# Minibinder contacts on a protein kinase domain

The binder covered a largely helical surface of its target, a eukaryotic protein kinase domain-containing protein. Leucine, valine, isoleucine and methionine side chains lined this surface, with loops and charged residues around them.

Target sequence: MYISIFNICFGYRAPEVLLHSTTYNSPIDIWAVGCIMAELYTFRPLFPGKSEIDEIFKICSVIGSPEKDDWPEGYQLAAAMNFKFPNFSRTSLSVLIPNASQEAVILMEDMLQWNPIKRPTAQQSLRMLLNKESRIQFR

Starting binder, 67 residues: DLVEEIERLVEEIAEEGGAPSPRGFVILLKAVIEAELAIRNGEDEREALRRVLEIAREILEALRRRR

Co-folded model of the target and the binder:
């Protein structure tokens, strides 16, 4: 069983953890970094939930609900606990964080994908951030 | 150049931890994001990047002790 670096409140917990996956892995920490990055811009938690179910609703309301074709395993996890995703449209983080550069929004949105397989690795993200031209545009 | 040294340490961390080596890289990723935002907010770039370098060195040292 993977043990997260970030043992923190509901607000940093990845969706697969909230949905009781037994096979989650290191992408849960990429999700947490995405939450922290957004919080560094706004000085407020991105997903301030008070319970596991409330947290899932908060995530849906901010980034939009997952599509079944994009995360079929997540829908299976939800069904196993008799949970149905609410119907929220996708909203870009650029609306919530207008002072973030386009590159920063792209990185946060990549890290905050519902499907853990689609999130970047930390090494991939580091390579992008340490590139000279990307650093200038990121800021 | 501090960025080049940080990149070199990332390569060394990858070699010591094997791929994937998620814990050290996640800690370092967070540190780089924090440094970039601090620089954007007016902190001296050299000072911010030195903090990242120190973290990278600590990660590498910890991995080498793990052997």
């Amino acid at each position: 069983m993977y043990i997260s670096i970030f043992n923190i409140c509901f607000g940093y917990r990845a969706p697969e953890v909230l949905l009781h996956s037994t096979t989650y892995n290191s992408p849960i920490d990429i999700w947490a970094v995405g939450c922290i990055m957004a919080e560094l811009y706004t000085f407020r938690p991105l997903f301030p939930g008070k319970s596991e179910i409330d947290e899932i609703f908060k995530i849906c309301s901010v980034i939009g609900s997952p599509e079944k074709d994009d995360w079929p395993e997540g829908y299976q996890l939800a069904a196993a606990m008799n949970f149905k995703f609410p119907n929220f449209s996708r909203t870009s983080l650029s609306v919530l964080i207008p002072n973030a550069s386009q590159e920063a929004v792209i990185l946060m949105e990549d890290m905050l994908q519902w499907n853990p397989i689609k999130r970047p690795t930390a090494q991939q993200s580091l390579r992008m951030l340490l590139n000279k031209e990307s650093r200038i545009q990121f800021r | 150049d501090l960025v080049e040294e940080i990149e070199r340490l990332v390569e060394e961390i990858a070699e010591e931890g094997g791929a994937p080596s998620p814990r050290g890289f996640v800690i370092l990723l967070k540190a780089v994001i924090e440094a970039e935002l601090a620089i954007r907010n007016g902190e001296d770039e050299r000072e911010a990047l030195r903090r990242v370098l120190e973290i990278a060195r600590e990660i590498l040292e910890a991995l080498r002790r793990r052997r």

All structures and binding outcomes here were computational predictions, and none was measured.

The binder's second helix made most of the starting contacts. Its Phe25, Leu28, Leu29 and Val32 gathered around target Leu126, while its Val26, Lys30, Ile33 and Leu37 ran from target Ile5 and Phe6 toward Leu40 and Tyr41. The first helix rested against target Leu130 and Arg135. Each step applied several swaps to the parent, meaning the best design so far.

## The second helix and its surroundings

Step 1, R23Y/V32I/I33E, weakened predicted binding and was dropped. The binder sat differently, and its position 33 left target Met37 and Leu129 to hydrogen-bond with Tyr41 and Ser101. Binder Tyr23 lost the arginine's bond to the target Ile3 backbone, while binder Ile32 added target Leu130. A carboxylate is costly to bury among nonpolar groups, which may have driven the shift.

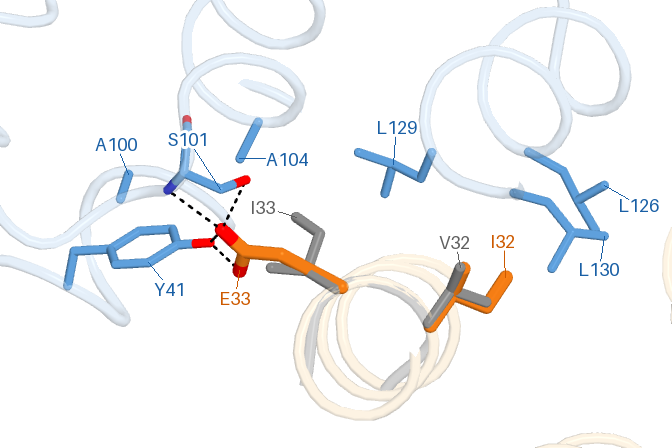
I33E and V32I near target Tyr41, Ser101 and Leu129, with the old binder overlaid on the new pose, old side chains gray, new ones orange and target residues blue. Here and below, any dashes link polar atoms that lie close in one sampled model; the description keeps to bonds found in a majority of the models.

In step 2, V26R/E36A was expected to hurt badly and was discarded. No reliable placement of the binder emerged. In the parent, Val26 had nestled against target Ile5, Phe6 and Asp29, and Glu36 had paired with target Arg139. Crowding by the long arginine or loss of that salt bridge could have been responsible.

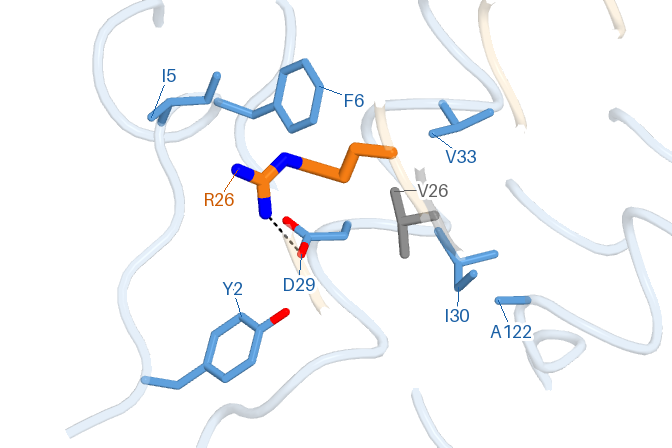
V26R beside target Ile5, Phe6 and Asp29.

With E7L/K30L/N41R in step 3, predicted binding was weaker, so the starting design stayed. In an altered pose, binder position 30 traded target Phe6 and Ile36 for a patch including Val33, Met111 and Leu126. Binder Leu7 lacked the glutamate's contact with target Leu130, and binder position 41 still had no lasting partner. The contacts did not reveal which swap caused the move.

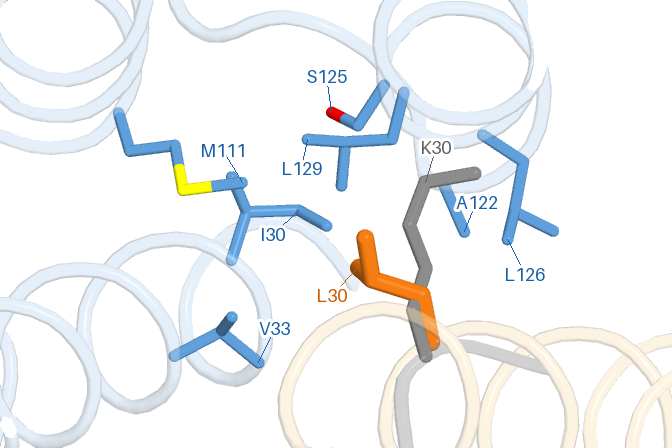
K30L among target Val33, Met111 and Leu126, with the old binder overlaid on the new pose.

Step 4, P22Y/V32A/N41R, left predicted binding about level and was not kept. Two idle binder positions became engaged: Tyr22 lay against target Ser26 and Ala122, and Arg41 reached target Phe43 and hydrogen-bonded to the Leu40 backbone. However, binder Ala32 no longer reached target Leu126, and contacts with target Ile5 and Arg139 were lost elsewhere. Gains and losses may have cancelled.

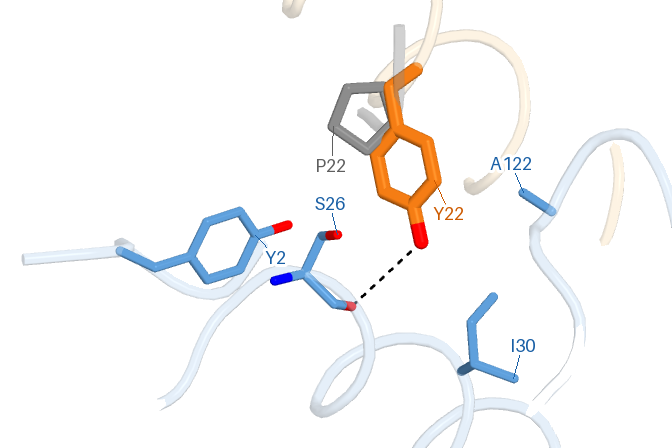
P22Y near target Ser26 and Ala122.

Step 5 combined P22Y/K30L/N41R, and predicted binding was stronger, making this the parent. Binder Leu30 kept the lysine's partners, target Phe6 and Ile36, and added Val33, an entirely nonpolar setting that should suit leucine. Binder Tyr22 and Arg41 repeated their step 4 contacts, and the tyrosine also hydrogen-bonded to the target Ser26 backbone. Since each swap had already appeared without a net gain, the benefit seemed to depend on the combination.

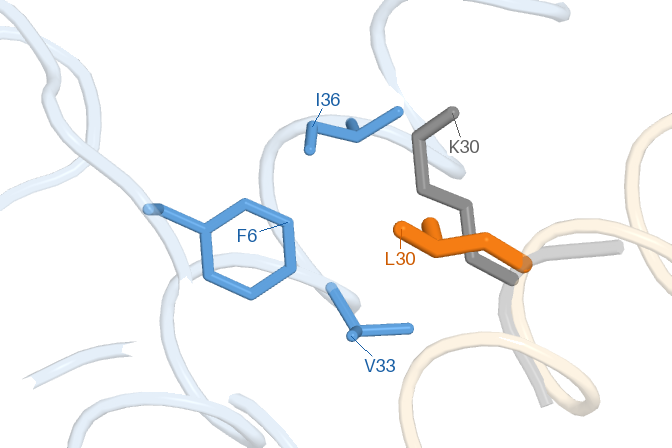
K30L with target Phe6, Val33 and Ile36.

Step 6, R23Y/E36Q, made predicted binding far weaker and was rejected. Binder position 23 moved from target Ile3 and Ile5 to Tyr41, Ile136 and Phe138. Binder position 36 lost its salt bridge, by then with target Arg135, and only grazed target Ile3 and Ile5. This exchange of neighborhoods suggested that the two charged residues had helped orient the helix.

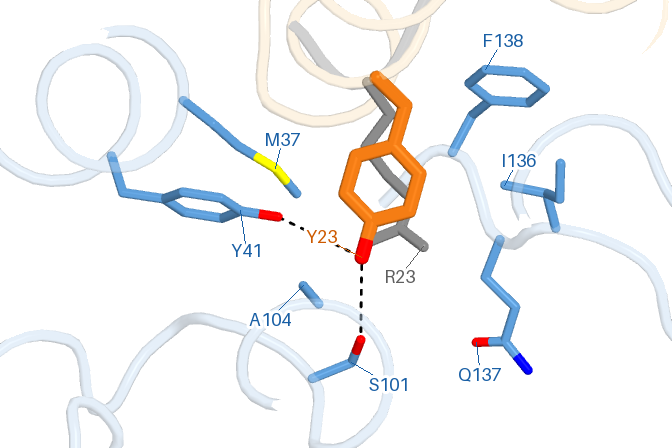
R23Y near target Tyr41, Ile136 and Phe138, with the old binder overlaid on the new pose.

F25A/E36L, in step 7, was expected to hurt severely and was also dropped. The complex could not be modelled with confidence. Alanine removed the ring that had covered target Ala122, Gln123 and Leu126, and leucine removed the charge facing target Arg135. Either loss could have mattered.

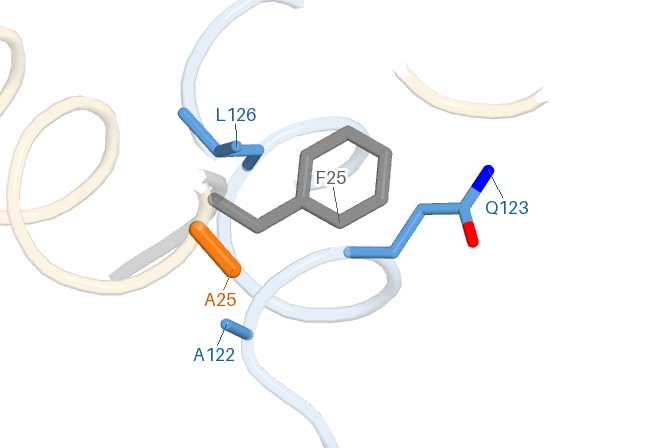
F25A laid onto the earlier pose beside target Ala122, Gln123 and Leu126.

## The first helix and the edges of the interface

Step 8 introduced V3W/E11D, which was expected to help, and both swaps were carried forward. Binder Val3 had touched only target Arg135, whereas the broad tryptophan ring also covered Leu130. Binder Asp11 preserved the glutamate's salt bridge with target Arg127. Added burial by the ring was a plausible explanation, although binder Glu7 and Val32 drew away from target Leu130.

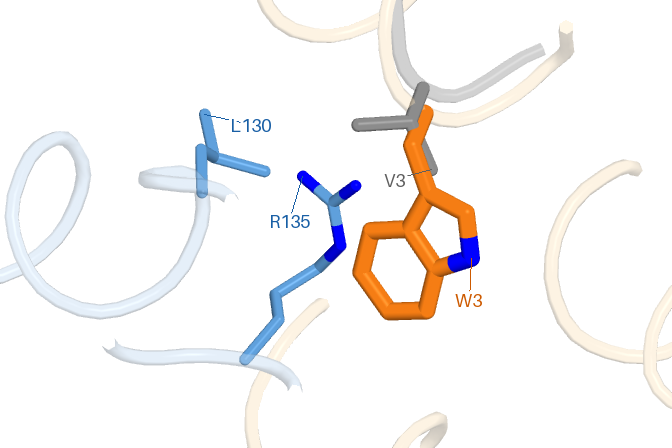
V3W against target Leu130 and Arg135.

After L37V/R40A/R46A in step 9, predicted binding was essentially unchanged, and the parent stayed. Binder Val37 reached target Leu40 and Tyr41 just as leucine had. Binder Ala40 gave up a hydrogen bond to the target Asn99 backbone, which thus seemed dispensable here. Binder position 46 had no stable target contact in either form.

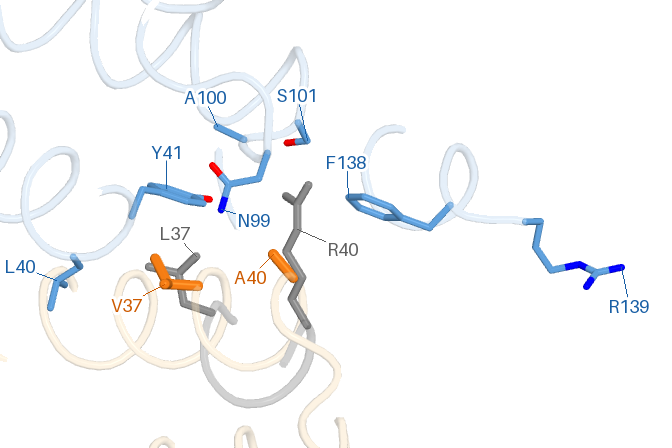
L37V and R40A near target Leu40, Tyr41 and Asn99.

Step 10, L28F/E36Q/R40N, sharply weakened predicted binding and was set aside. The binder repositioned: its residue 28 left target Leu126, its residue 40 left target Asn99, and its residue 36 went from target Phe138 to Ile5. The phenylalanine may have been too bulky, though replacement of binder Glu36 was again a suspect.

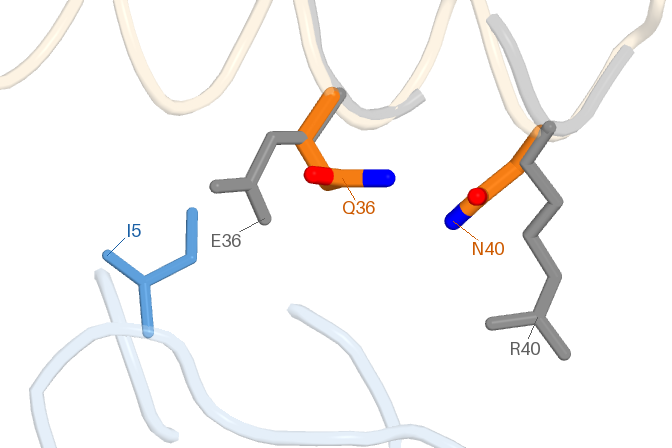
R40N and E36Q with target Ile5, the old binder overlaid on the new pose.

Step 11, E7L/F25L/L37V, strengthened predicted binding and supplied the next parent. Binder Leu7 settled against target Arg127 and Leu130, which the glutamate had only brushed. Binder Leu25 kept target Leu126 but released Ala122 and Gln123, and binder Val37 retained its predecessor's partners. Binder Val10 and Val32 also gained contacts with target Leu126 and Leu130, respectively. Closer nonpolar packing along this target helix probably helped, but no single swap could be credited.

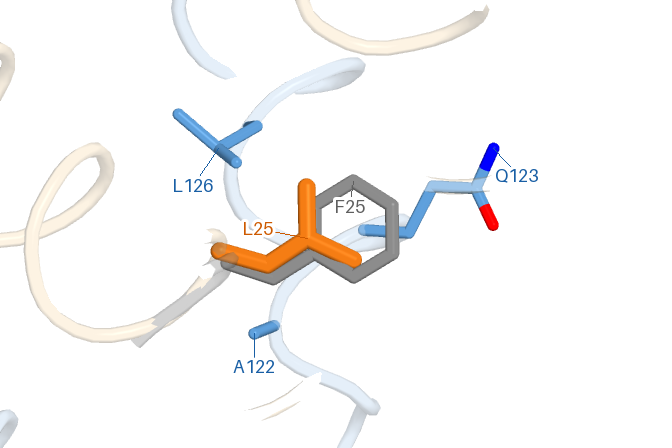
F25L beside target Ala122, Gln123 and Leu126.

## The nonpolar center and its polar rim

In step 12, W3V/V26I/R40A gave much weaker predicted binding and was discarded. The binder adopted another pose, its position 26 leaving target Ile5 and Phe6 for Val33, Met37, Leu40 and Leu129, and its positions 3 and 40 losing their partners. R40A had been tolerated in step 9, so suspicion fell on the other swaps or the combination.

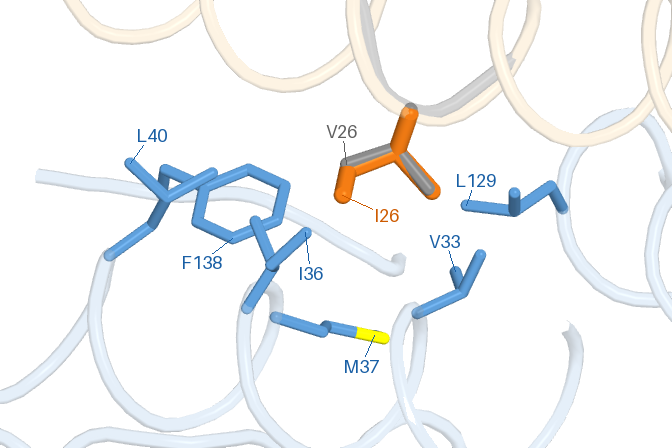
V26I among target Val33, Met37 and Leu40, with the old binder overlaid on the new pose.

V32A/E47R, step 13, made little difference to predicted binding and was not adopted. Binder Val32 had pressed against target Leu126, Leu129 and Leu130, while alanine merely skimmed the first two. Binder Leu25 also lost target Leu126, and binder position 47 stayed out of the interface. New contacts, including a hydrogen bond from binder Asp11 to target Gln123, may have compensated.

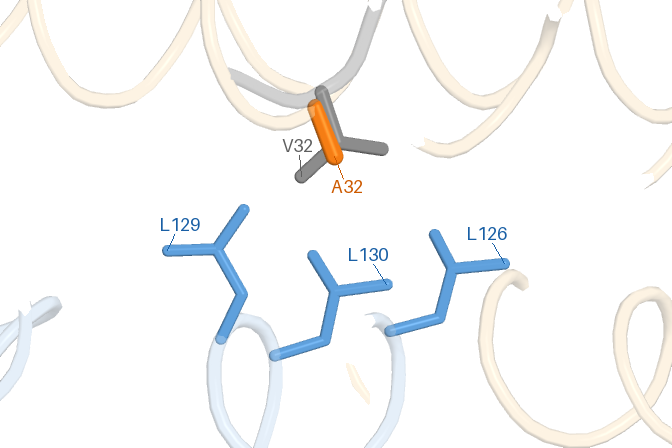
V32A facing target Leu126, Leu129 and Leu130.

Step 14 tried W3V/I33V/R40E, and predicted binding held steady, leaving the parent in place. Binder Val3 kept target Leu130 but lost Arg135, and binder Val33 still met target Met37. Binder Glu40 replaced the bond to target Asn99 with hydrogen bonds to Tyr41 and Ser101 and a salt bridge to Lys132. Binder Glu36 also paired with target Lys132 and Arg135, so this basic rim appeared to accommodate acids. Tolerance of W3V here made V26I the likelier problem in step 12.

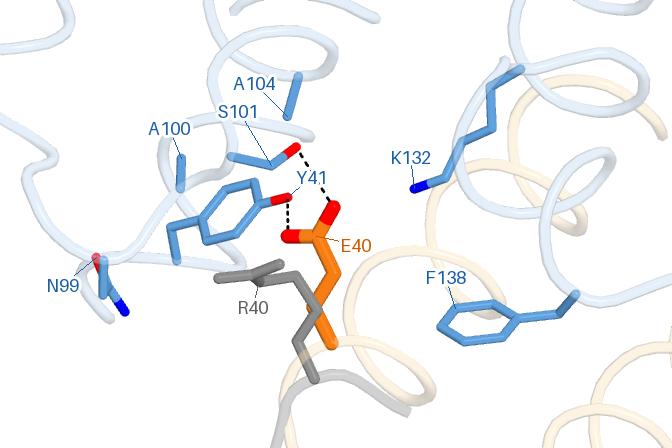
R40E near target Tyr41, Ser101 and Lys132.

Step 15, D11E/R41H/E45F, was expected to hurt greatly and was dropped. Binder position 11 lost its salt bridge to target Arg127, His41 lost the arginine's hold on target Leu40 and Phe43, and Phe45 lacked even the glutamate's faint contact with target Arg139. Glutamate had formed the position 11 bridge earlier, so the shorter histidine or the unpartnered phenylalanine seemed the more probable cause.

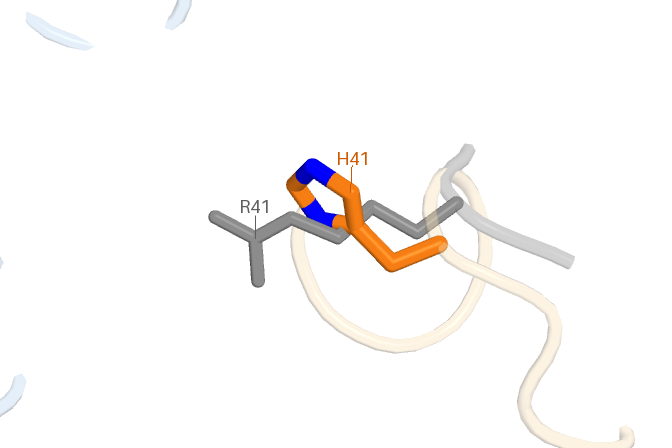
R41H with the old binder overlaid on the new pose and no target residue near enough to draw.

With I6R/Y22R in step 16, predicted binding became far weaker, and the parent was retained. In a changed pose, binder position 6 lost target Leu130, and binder position 22 left target Ser26 for Leu40, Phe43, Phe138 and the Arg139 backbone. Long, charged side chains probably fitted poorly where an aliphatic group and a ring had packed.

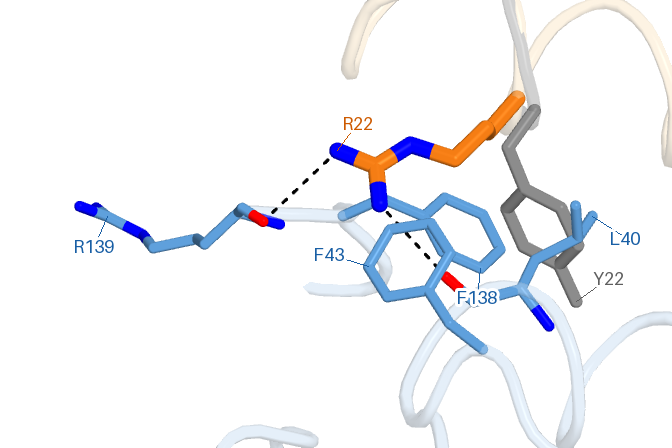
Y22R near target Leu40, Phe43, Phe138 and Arg139, with the old binder overlaid on the new pose.

Step 17, W3V/V32A/R40P, greatly weakened predicted binding and was rejected. No dependable pose was found. The swaps trimmed two binder side chains that had covered target Leu130 and removed the arginine bonded to target Asn99. Both trims had been tolerated in separate steps, so their joint effect, or proline's disruption of the second helix, was a reasonable explanation.

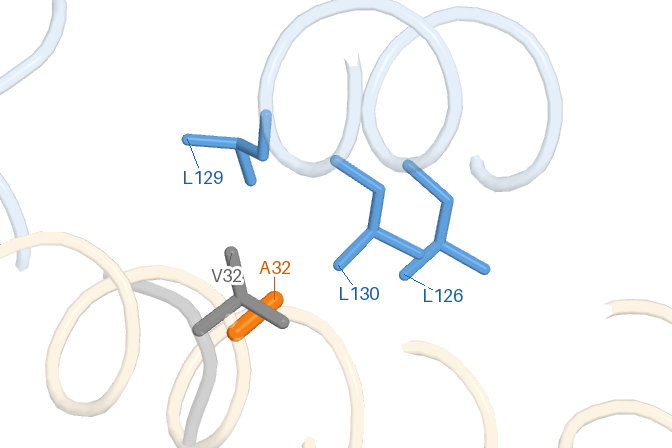
V32A with target Leu126, Leu129 and Leu130.

## The whole interface

The best design came from step 11 and carried V3W/E7L/E11D/P22Y/F25L/K30L/L37V/N41R. Its predicted binding was far stronger than the starting design's, and its interface was modelled with confidence.

Final binder: DLWEEILRLVDEIAEEGGAPSYRGLVILLLAVIEAEVAIRRGEDEREALRRVLEIAREILEALRRRR

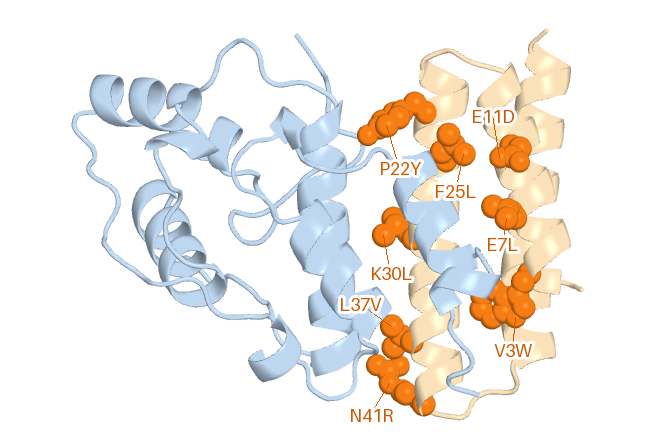
The final complex, with the target pale blue, the binder pale orange and side chains that differ from the start as orange spheres.

The predictions favored a nonpolar face spanning two binder helices. Trp3, Ile6, Leu7, Val10, Leu25, Leu29 and Val32 covered the target helix bearing Leu126 and Leu130. Binder Val26, Leu30, Ile33 and Val37 followed the target from Phe6 to Tyr41. At the edges, the favored binder had tyrosine at 22 for target Ser26, an acid at 11 for target Arg127, and arginine at 41 for target Leu40 and Phe43. Binder positions 3, 32, 33, 37 and 40 accepted smaller side chains in some combinations.

The predictions disfavored designs with charge at binder position 6 or 33, arginine at 22, tyrosine at 23, larger residues at 26, or proline at 40. Every design replacing binder Glu36 also had far weaker predicted binding, although the final contacts did not explain why. All these swaps came in groups, so each warning remained an inference.